# Fitting a helical minibinder to the strands of a RanBD1 domain

A surface made of beta strands and loops poses an awkward chemical problem for a helix. The backbone of a helix spends most of its hydrogen bonds on itself, so side chains must do most of the recognizing, covering greasy patches while accommodating the polar groups among them. Our target, a RanBD1 domain-containing protein from Agaricomycetes, presents such a surface.

Target sequence: MRVKKRQINPAYKVDTTTVVLTGEEDEETIHQVLGKLYVLLLPQNKWTERGTGQLRLNVRRFGGGGARLLMRKEAVLTVILDVTLFPGMKCFLAQDPRYIRFNAIEEGVTIHYSLRW

The starting design is a 75-residue minibinder: NKRKLTFSQVLKMMAYALRYLSYQKRYSKIEKKIEEGGEEGEEELEEEAEEAEEELRFLKRRLINFENFKNSPAQ

Folding the sequences together gives this model.
Amino acid sequence: MRVKKRQINPAYKVDTTTVVLTGEEDEETIHQVLGKLYVLLLPQNKWTERGTGQLRLNVRRFGGGGARLLMRKEAVLTVILDVTLFPGMKCFLAQDPRYIRFNAIEEGVTIHYSLRW
Amino acid sequence: NKRKLTFSQVLKMMAYALRYLSYQKRYSKIEKKIEEGGEEGEEELEEEAEEAEEELRFLKRRLINFENFKNSPAQ
């Protein structure tokens, strides 16, 4: 019996379910939205596209675990956003109603994101 | 001293923000269908638009309240 992160398994021998590990097995997705993710590059002050996919708000199933924003590129499923929620985190409505903005802190640096539907 | 949102408040804020985007998308699609016309289902489309618009007003108000939270006195 194998437990693996790879996606390919034969199904004909399924008294034991093949498990594909995504890293979300202990999380519940409470909301998600398909959108295009942008990152603000400084000092150019330029929004640069990072990818399109489902942005998920995941909460850990067991208490004290926290929550994160997780996003994978559609089709290829590479991770393009993995941001833990923290006290004081900011979110703003943009002037254009197709967008929301939020920030993250990565290694002491504030990173600005926007998501467009 | 300015207040900052607790973790629980941040979680609610982010949930509302994602719902807001979802309803904006939904509303945009309904408007497109109404513009394209057709005899069938127009009353249902208008009802769906009203529902979405009401939800958007609610979500927008909640998000603005979160944004204004740290401008309030800490007392």
């Amino acid at each position: 019996m194998r437990v693996k992160k790879r996606q390919i398994n034969p199904a004909y021998k399924v008294d034991t379910t093949t498990v594909v590990l995504t890293g979300e097995e202990d999380e519940e997705t409470i909301h998600q939205v398909l959108g295009k993710l942008y990152v603000l590059l400084l000092p150019q002050n330029k929004w640069t596209e990072r990818g399109t996919g489902q942005l998920r708000l995941n909460v850990r199933r067991f208490g004290g675990g926290g929550a994160r924003l997780l996003m994978r590129k559609e089709a290829v499923l590479t991770v393009i956003l993995d941001v833990t929620l923290f006290p004081g985190m900011k979110c703003f409505l943009a002037q254009d109603p197709r967008y929301i903005r939020f920030n993250a802190i990565e290694e002491g640096v504030t990173i600005h994101y926007s998501l467009r539907w | 001293n300015k207040r900052k949102l607790t973790f629980s408040q941040v979680l609610k804020m982010m949930a509302y923000a994602l719902r807001y985007l979802s309803y904006q998308k939904r509303y945009s699609k309904i408007e497109k269908k109404i513009e394209e016309g057709g005899e069938e289902g127009e009353e249902e489309l208008e009802e769906e638009a009203e529902e979405a618009e009401e939800e958007l007003r609610f979500l927008k108000r909640r998000l603005i309240n979160f944004e204004n939270f740290k401008n309030s006195p800490a007392q």

The binder's first helix lies across the target, from L85 at one end of the site to W117 at the other, while its second helix meets the stretch around target K90 to L93. Each mutant is compared with the baseline, the best design so far. Nothing here is measured in the lab: the structures and outcomes are all computed predictions.

## F7L and E67K

With F7L and E67K, the binder is expected to bind about as tightly as the baseline. In helix 1, F7 rests against target G66, A67 and L85; the smaller leucine keeps L85 and trades the other two for F86. In helix 2, the charge reversal gives up a contact with target F92. Neither original side chain seems essential, and the baseline stays.

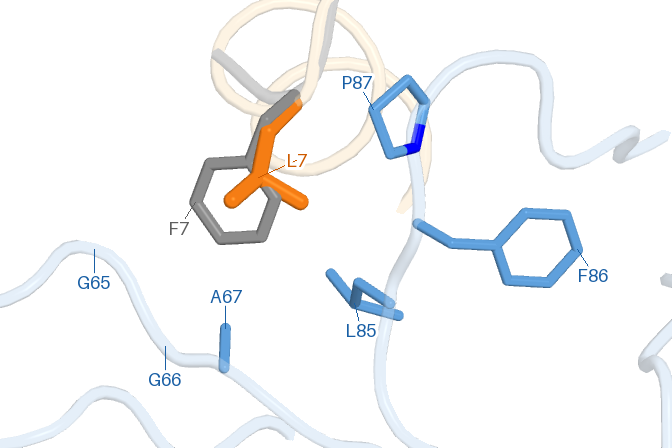
F7L near target A67, L85 and F86, with the old side chain in gray, the new one in orange and target residues in blue. Dashes in these pictures mark polar contacts in a single prediction; a bond that most other predictions lack is treated as absent in the text.

## L18W

Our model suggests that L18W severely hinders recognition of the target. Binder L18 sits mid-helix against target H31 and L55, and with tryptophan there the model finds no reliable way to seat the binder. A rigid double ring is probably too bulky for this space. Leucine stays.

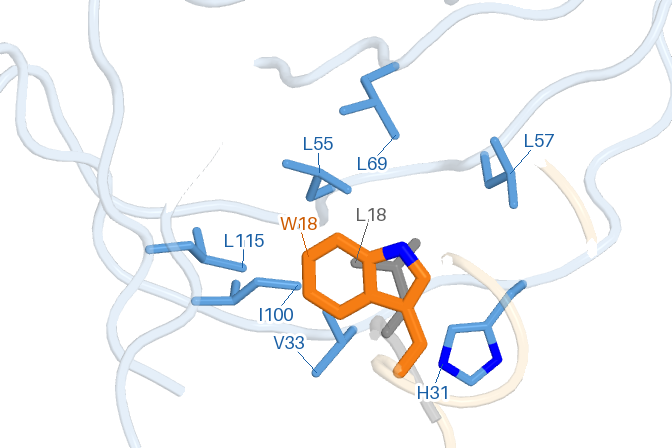
L18W beside target H31, V33, L55 and L57.

## A17L and Q24Y

The A17L/Q24Y mutant shows essentially unchanged binding in the prediction. Binder A17 only grazes target C91 and I100, whereas leucine presses against both, plus F92 and L93. Farther along helix 1, tyrosine keeps the glutamine's contact with target P97 and adds R98 and W117. However, binder M13 loses target K90 and M14 loses L85, so the new packing may be offset elsewhere. We keep neither replacement.

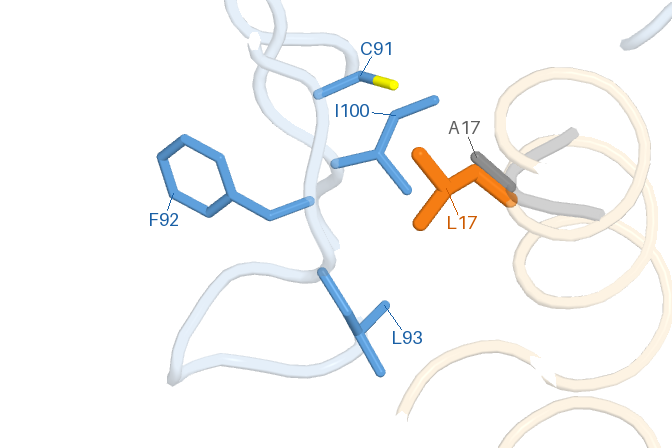
A17L with target C91, F92, L93 and I100.

## L5P and E67K

The L5P/E67K mutant probably binds as strongly as the baseline, which stands. Binder L5, in the loop before helix 1, makes a backbone-to-backbone hydrogen bond with target G88. Proline preserves it and also nestles against G88. Since proline has no backbone NH, the binder presumably supplies the carbonyl. This time K67 retains the contact with target F92.

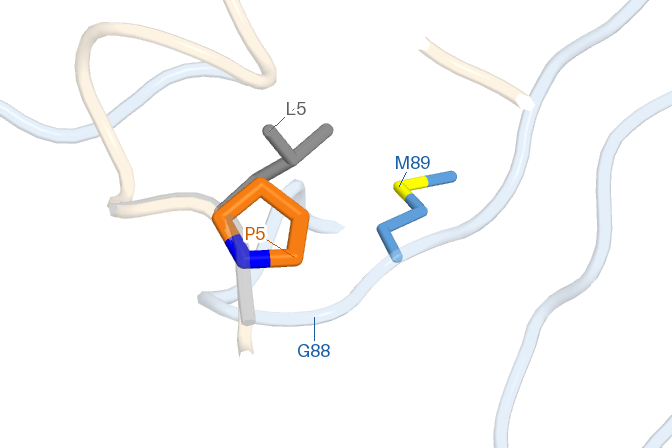
L5P next to target G88 and M89.

## L21E and K70W

L21E and K70W together likely make a far poorer binder, and both are dropped. No dependable bound arrangement emerges. Binder L21 normally sits among target V33, Y99, I100, L115 and W117, where a glutamate would pay heavily for shedding water. That is a plausible cause, but tryptophan also replaces binder K70, near target K90, and the two effects cannot be separated.

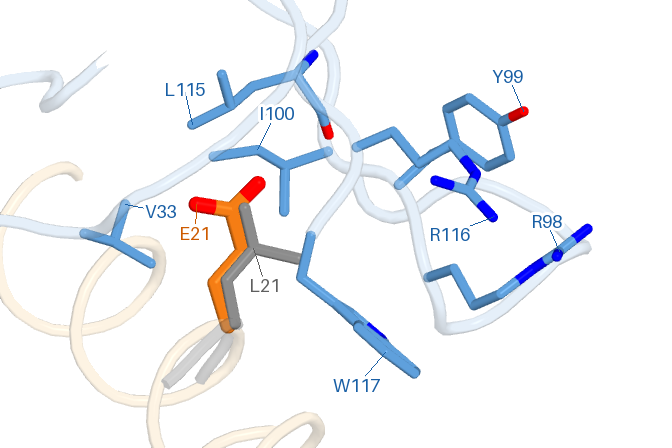
L21E laid onto the earlier design's pose, among target V33, Y99, I100, L115 and W117.

## F7L and K25S

With F7L and K25S, predicted binding stays about level, so the baseline is retained. Leucine again touches target L85 and F86 in place of the phenylalanine's G66, A67 and L85. At binder position 25, serine still reaches target W117, suggesting that this contact needs neither the length nor the charge of lysine.

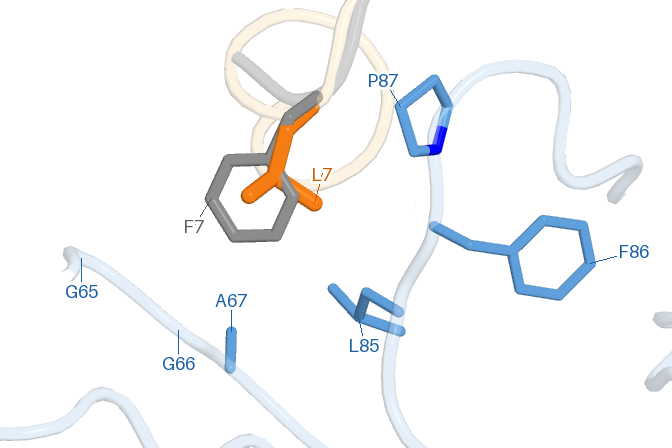
F7L among target G66, A67, L85 and F86.

## L21M

Our model suggests that L21M has little effect on recognition. Methionine keeps target I100, L115 and W117, lets go of V33 and Y99, and picks up R116. A flexible hydrophobic chain seems to serve this patch about as well as a branched one. Leucine remains.

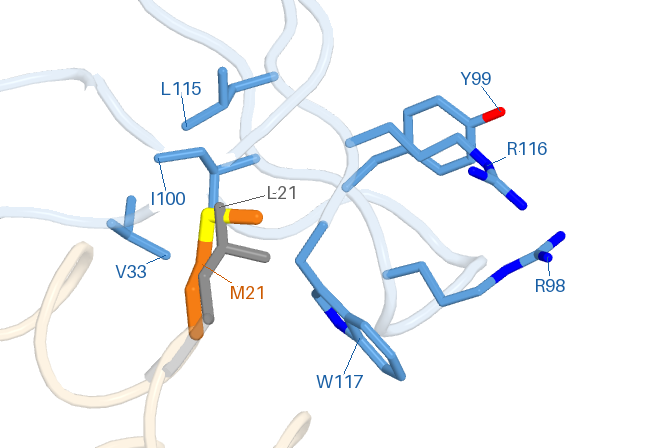
L21M with target V33, I100, L115, R116 and W117.

## S22G

The S22G mutant shows much the same computed binding and is not adopted. Binder S22 merely brushes target Q32 and V33, and glycine brushes only V33. Glycine tends to destabilize helices, but no cost is apparent here, and the serine seems to contribute little.

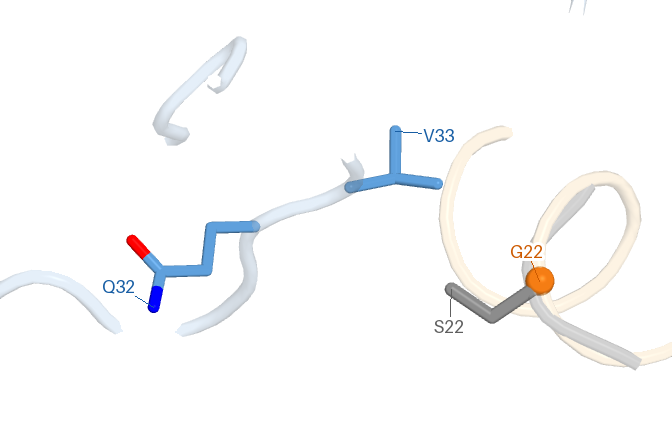
S22G beside target Q32 and V33.

## L18Y and K25V

The L18Y/K25V mutant probably binds far less strongly, and is discarded. The model cannot place it on the target with any confidence. Tyrosine puts a large ring where leucine meets target H31 and L55, echoing L18W, so crowding is the natural suspect. Valine, a weak helix former, may add to the damage where binder K25 meets target W117.

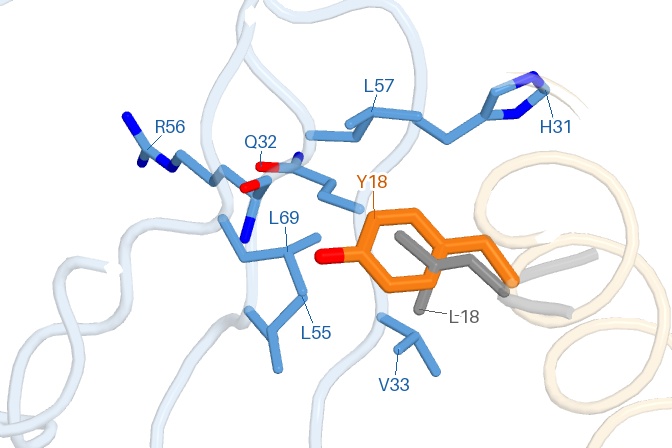
L18Y laid onto the earlier design's pose, near target H31, L55 and L57.

## F7L and L56I

F7L with L56I likely gives a better binder, and this mutant becomes the baseline. L7 makes its familiar contacts with target L85 and F86, while binder position 56, in helix 2, has no lasting target contact as leucine or isoleucine. Elsewhere, binder M14 gains target L57, Y20 gains I100, and L21 loses V33.

These contacts do not really explain the gain. F7L brings none in its other pairings, so L56I might subtly adjust how the helices sit, but it is not tested alone.

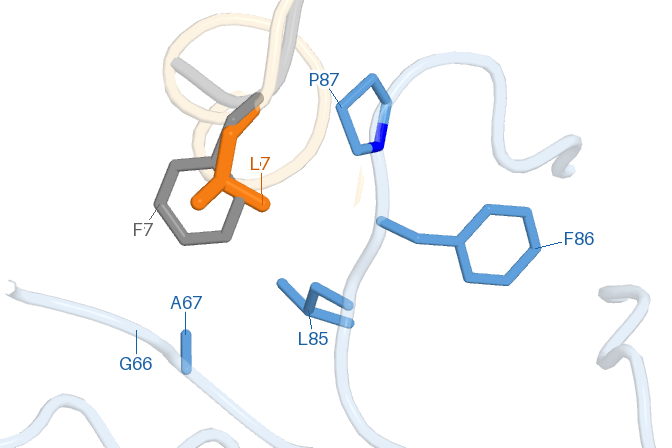
F7L against target G66, A67, L85 and F86.

## A15P and K25W

With A15P and K25W, the binder is expected to bind much less tightly, so neither is kept. No credible complex is predicted. Binder A15 only skims target L57 in the baseline, but it lies within helix 1, where proline would break a backbone hydrogen bond and could kink the main binding surface. Tryptophan at binder position 25 might also crowd target W117.

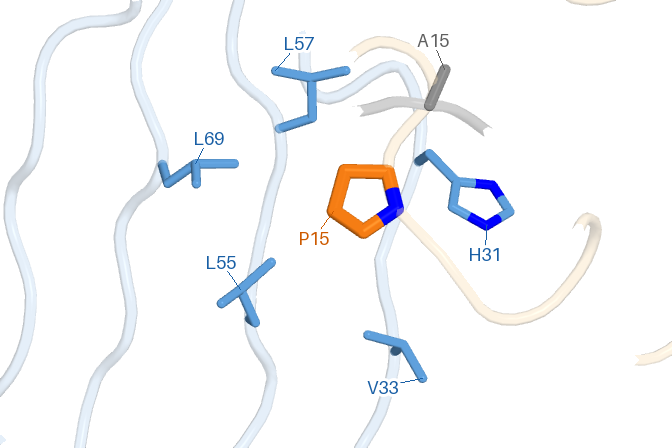
A15P near target H31, L55 and L57.

## M14F

Our model suggests that M14F leaves recognition about where it is. Binder M14 reaches into a hydrophobic cluster of target L57, L69, L85, C91 and F102. Phenylalanine holds all of these and adds M89. This pocket appears to have room for a ring, unlike the one a helical turn away at binder position 18. With no clear gain, methionine stays.

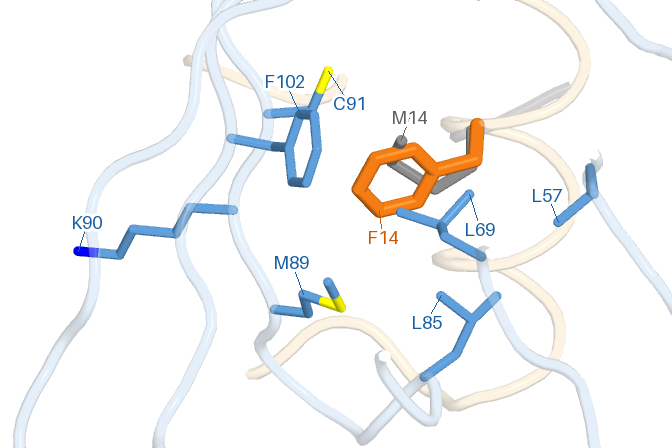
M14F among target L57, L69, L85, M89, C91 and F102.

## L18M

The L18M mutant shows no real change in predicted binding and is not carried forward. Methionine keeps target H31 and L55 and extends to Q32, V33, R56 and L57, while binder M14 loses L57. A slender, flexible chain can presumably adapt to a space that tryptophan and tyrosine cannot.

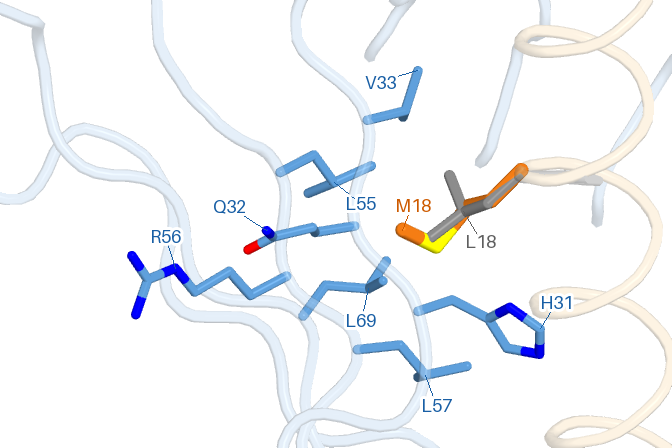
L18M with target H31, Q32, V33, L55, R56 and L57.

## Q24D

The Q24D mutant probably binds about as strongly as the baseline, so glutamine stays. Aspartate keeps target P97 and adds packing and a hydrogen bond with W117. Binder Y20 also gains a hydrogen bond to the backbone of target P97, while E67 loses one to the backbone of target L93. That loss, or competition from water, may cancel the benefit.

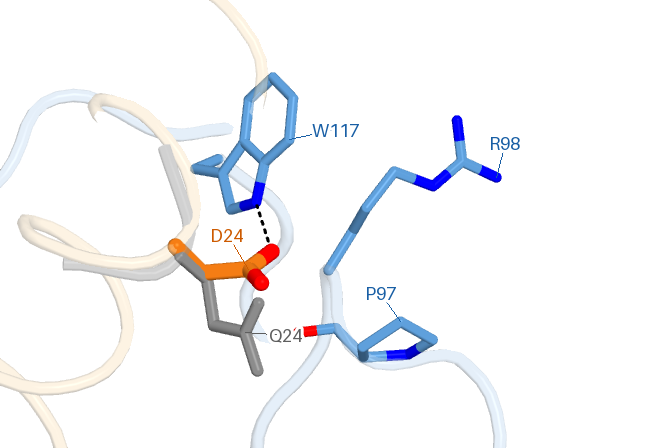
Q24D near target P97, R98 and W117.

## V10I and E67L

V10I with E67L likely makes a poorer binder, and the baseline holds. Isoleucine touches the same target residues as valine, L85 and M89. Leucine gives up the glutamate's packing on target F92 and its hydrogen bond to the L93 backbone, and only grazes C91. Binder K4 and L5 also lose target G88, and K60 loses L93.

Because E67K is tolerated, losing glutamate is probably not the whole story. The bulkier isoleucine might nudge the nearby loop away, but neither replacement is isolated.

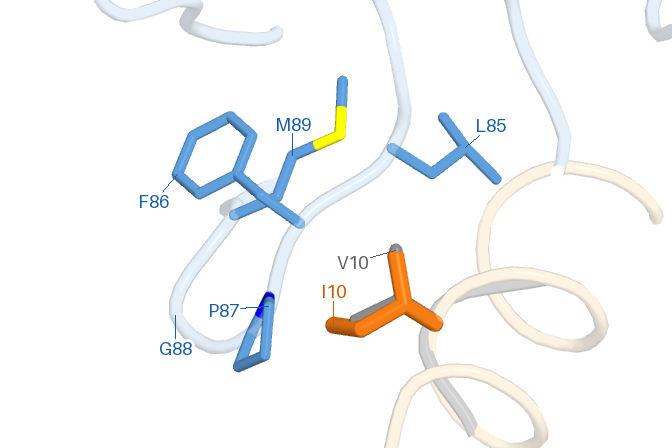
V10I beside target L85, G88 and M89.

## L18M and S22H

With L18M and S22H, the binder is expected to bind just as tightly, and the baseline is unchanged. Methionine repeats its wider reach from target H31 and L55 to Q32, V33, R56 and L57. Histidine, like glycine before it, only skims target V33, again suggesting that binder position 22 matters little.

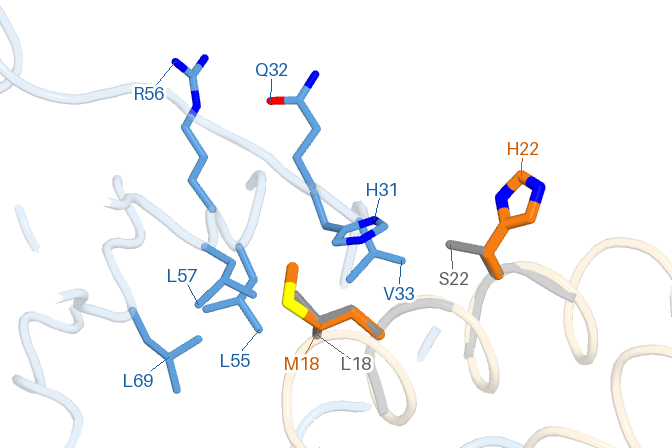
L18M and S22H with target H31, Q32, V33, L55 and L57.

## L7K and M14F

Our model suggests that L7K and M14F together hardly affect recognition, and neither is adopted. Lysine exchanges the leucine's packing on target L85 and F86 for glancing contact with L85 and P87. Phenylalanine again fills its cluster and adds target M89. Since M14F alone is neutral, binder position 7 seems forgiving, perhaps because a charged tip can escape into water.

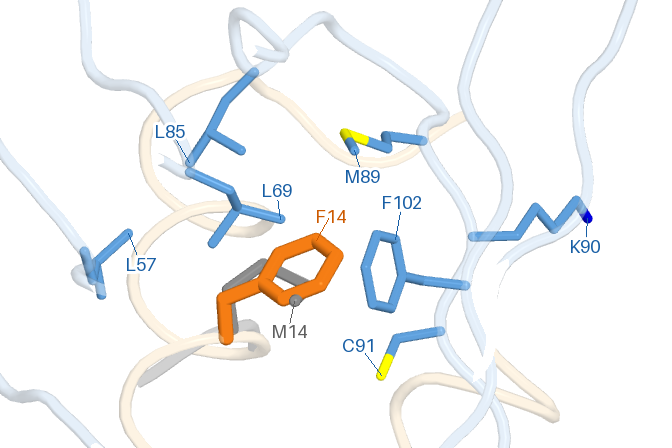
M14F with target L57, L69, L85, M89, C91 and F102.

## K70Q

The K70Q mutant shows better predicted binding and becomes the baseline. In helix 2, binder K70 lies against target K90, pairing two positive side chains. Glutamine instead rests on target G88 and hydrogen bonds to the backbone of M89. Binder L21 regains target V33, though M14 loses L57 and E67 loses its hydrogen bond to L93.

This lone replacement earns the credit, probably because a neutral amide avoids repulsion while finding a polar partner.

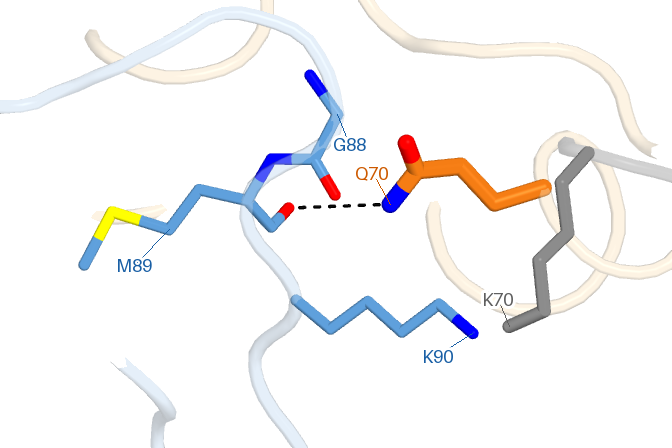
K70Q near target G88, M89 and K90.

## L5Y and A17G

The L5Y/A17G mutant probably binds much less strongly, and both replacements are dropped. Tyrosine preserves the backbone hydrogen bond to target G88, and glycine grazes target C91 and I100 as alanine does, so the local contacts explain little. Binder Q70, however, loses both target G88 and its hydrogen bond to M89. Tyrosine might disturb that corner, or glycine might loosen helix 1, although it is tolerated at position 22.

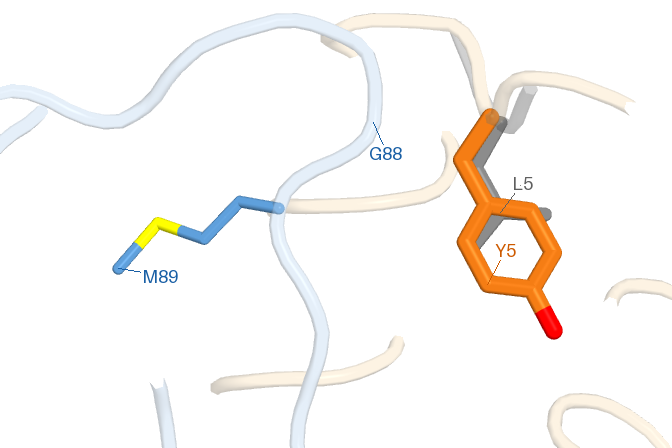
L5Y next to target G88 and M89.

## The resulting design

The best design carries F7L, L56I and K70Q. It is predicted to bind better than the start, with a confidently modelled interface.

Final sequence: NKRKLTLSQVLKMMAYALRYLSYQKRYSKIEKKIEEGGEEGEEELEEEAEEAEEEIRFLKRRLINFENFQNSPAQ

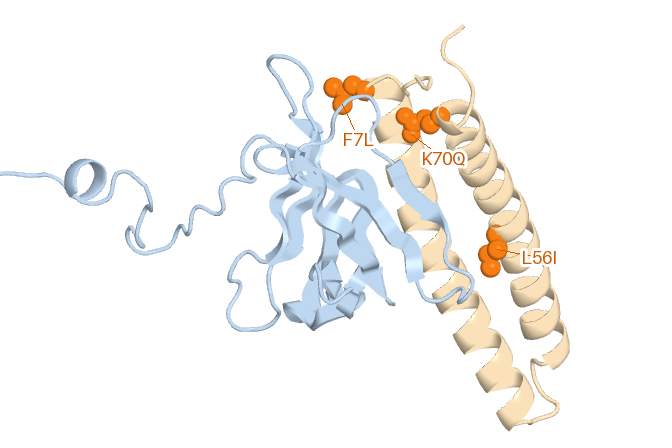
The whole final complex, with the target in pale blue, the binder in pale orange and the side chains that differ from the start as orange spheres.

## What this target wants

The predictions favor a hydrophobic stripe along the binder's first helix. V10 and L11 cover target L85 and its neighbors, M14 fills the cluster around target L69, C91 and F102, L18 meets target H31 and L55, and L21 sits on target I100 and L115. Position 14 accepts methionine or phenylalanine, while 18 and 21 suit leucine or methionine. Binder positions 7, 22 and 24 are more permissive.

Around that stripe, the models favor keeping the backbone hydrogen bond from binder position 5 to target G88, and placing neutral glutamine at binder position 70, where it can reach the backbone of target M89. Leucine at 7 and isoleucine at 56 are favored as a pair, for unclear reasons.

The clearest thing to avoid is a large aromatic at binder position 18. On evidence from double mutants, the predictions also discourage charge at 21, proline at 15, and the pairings V10I/E67L and L5Y/A17G. Extra contacts alone often leave predicted binding unchanged, so match each side chain's shape and polarity to its surroundings before adding bulk.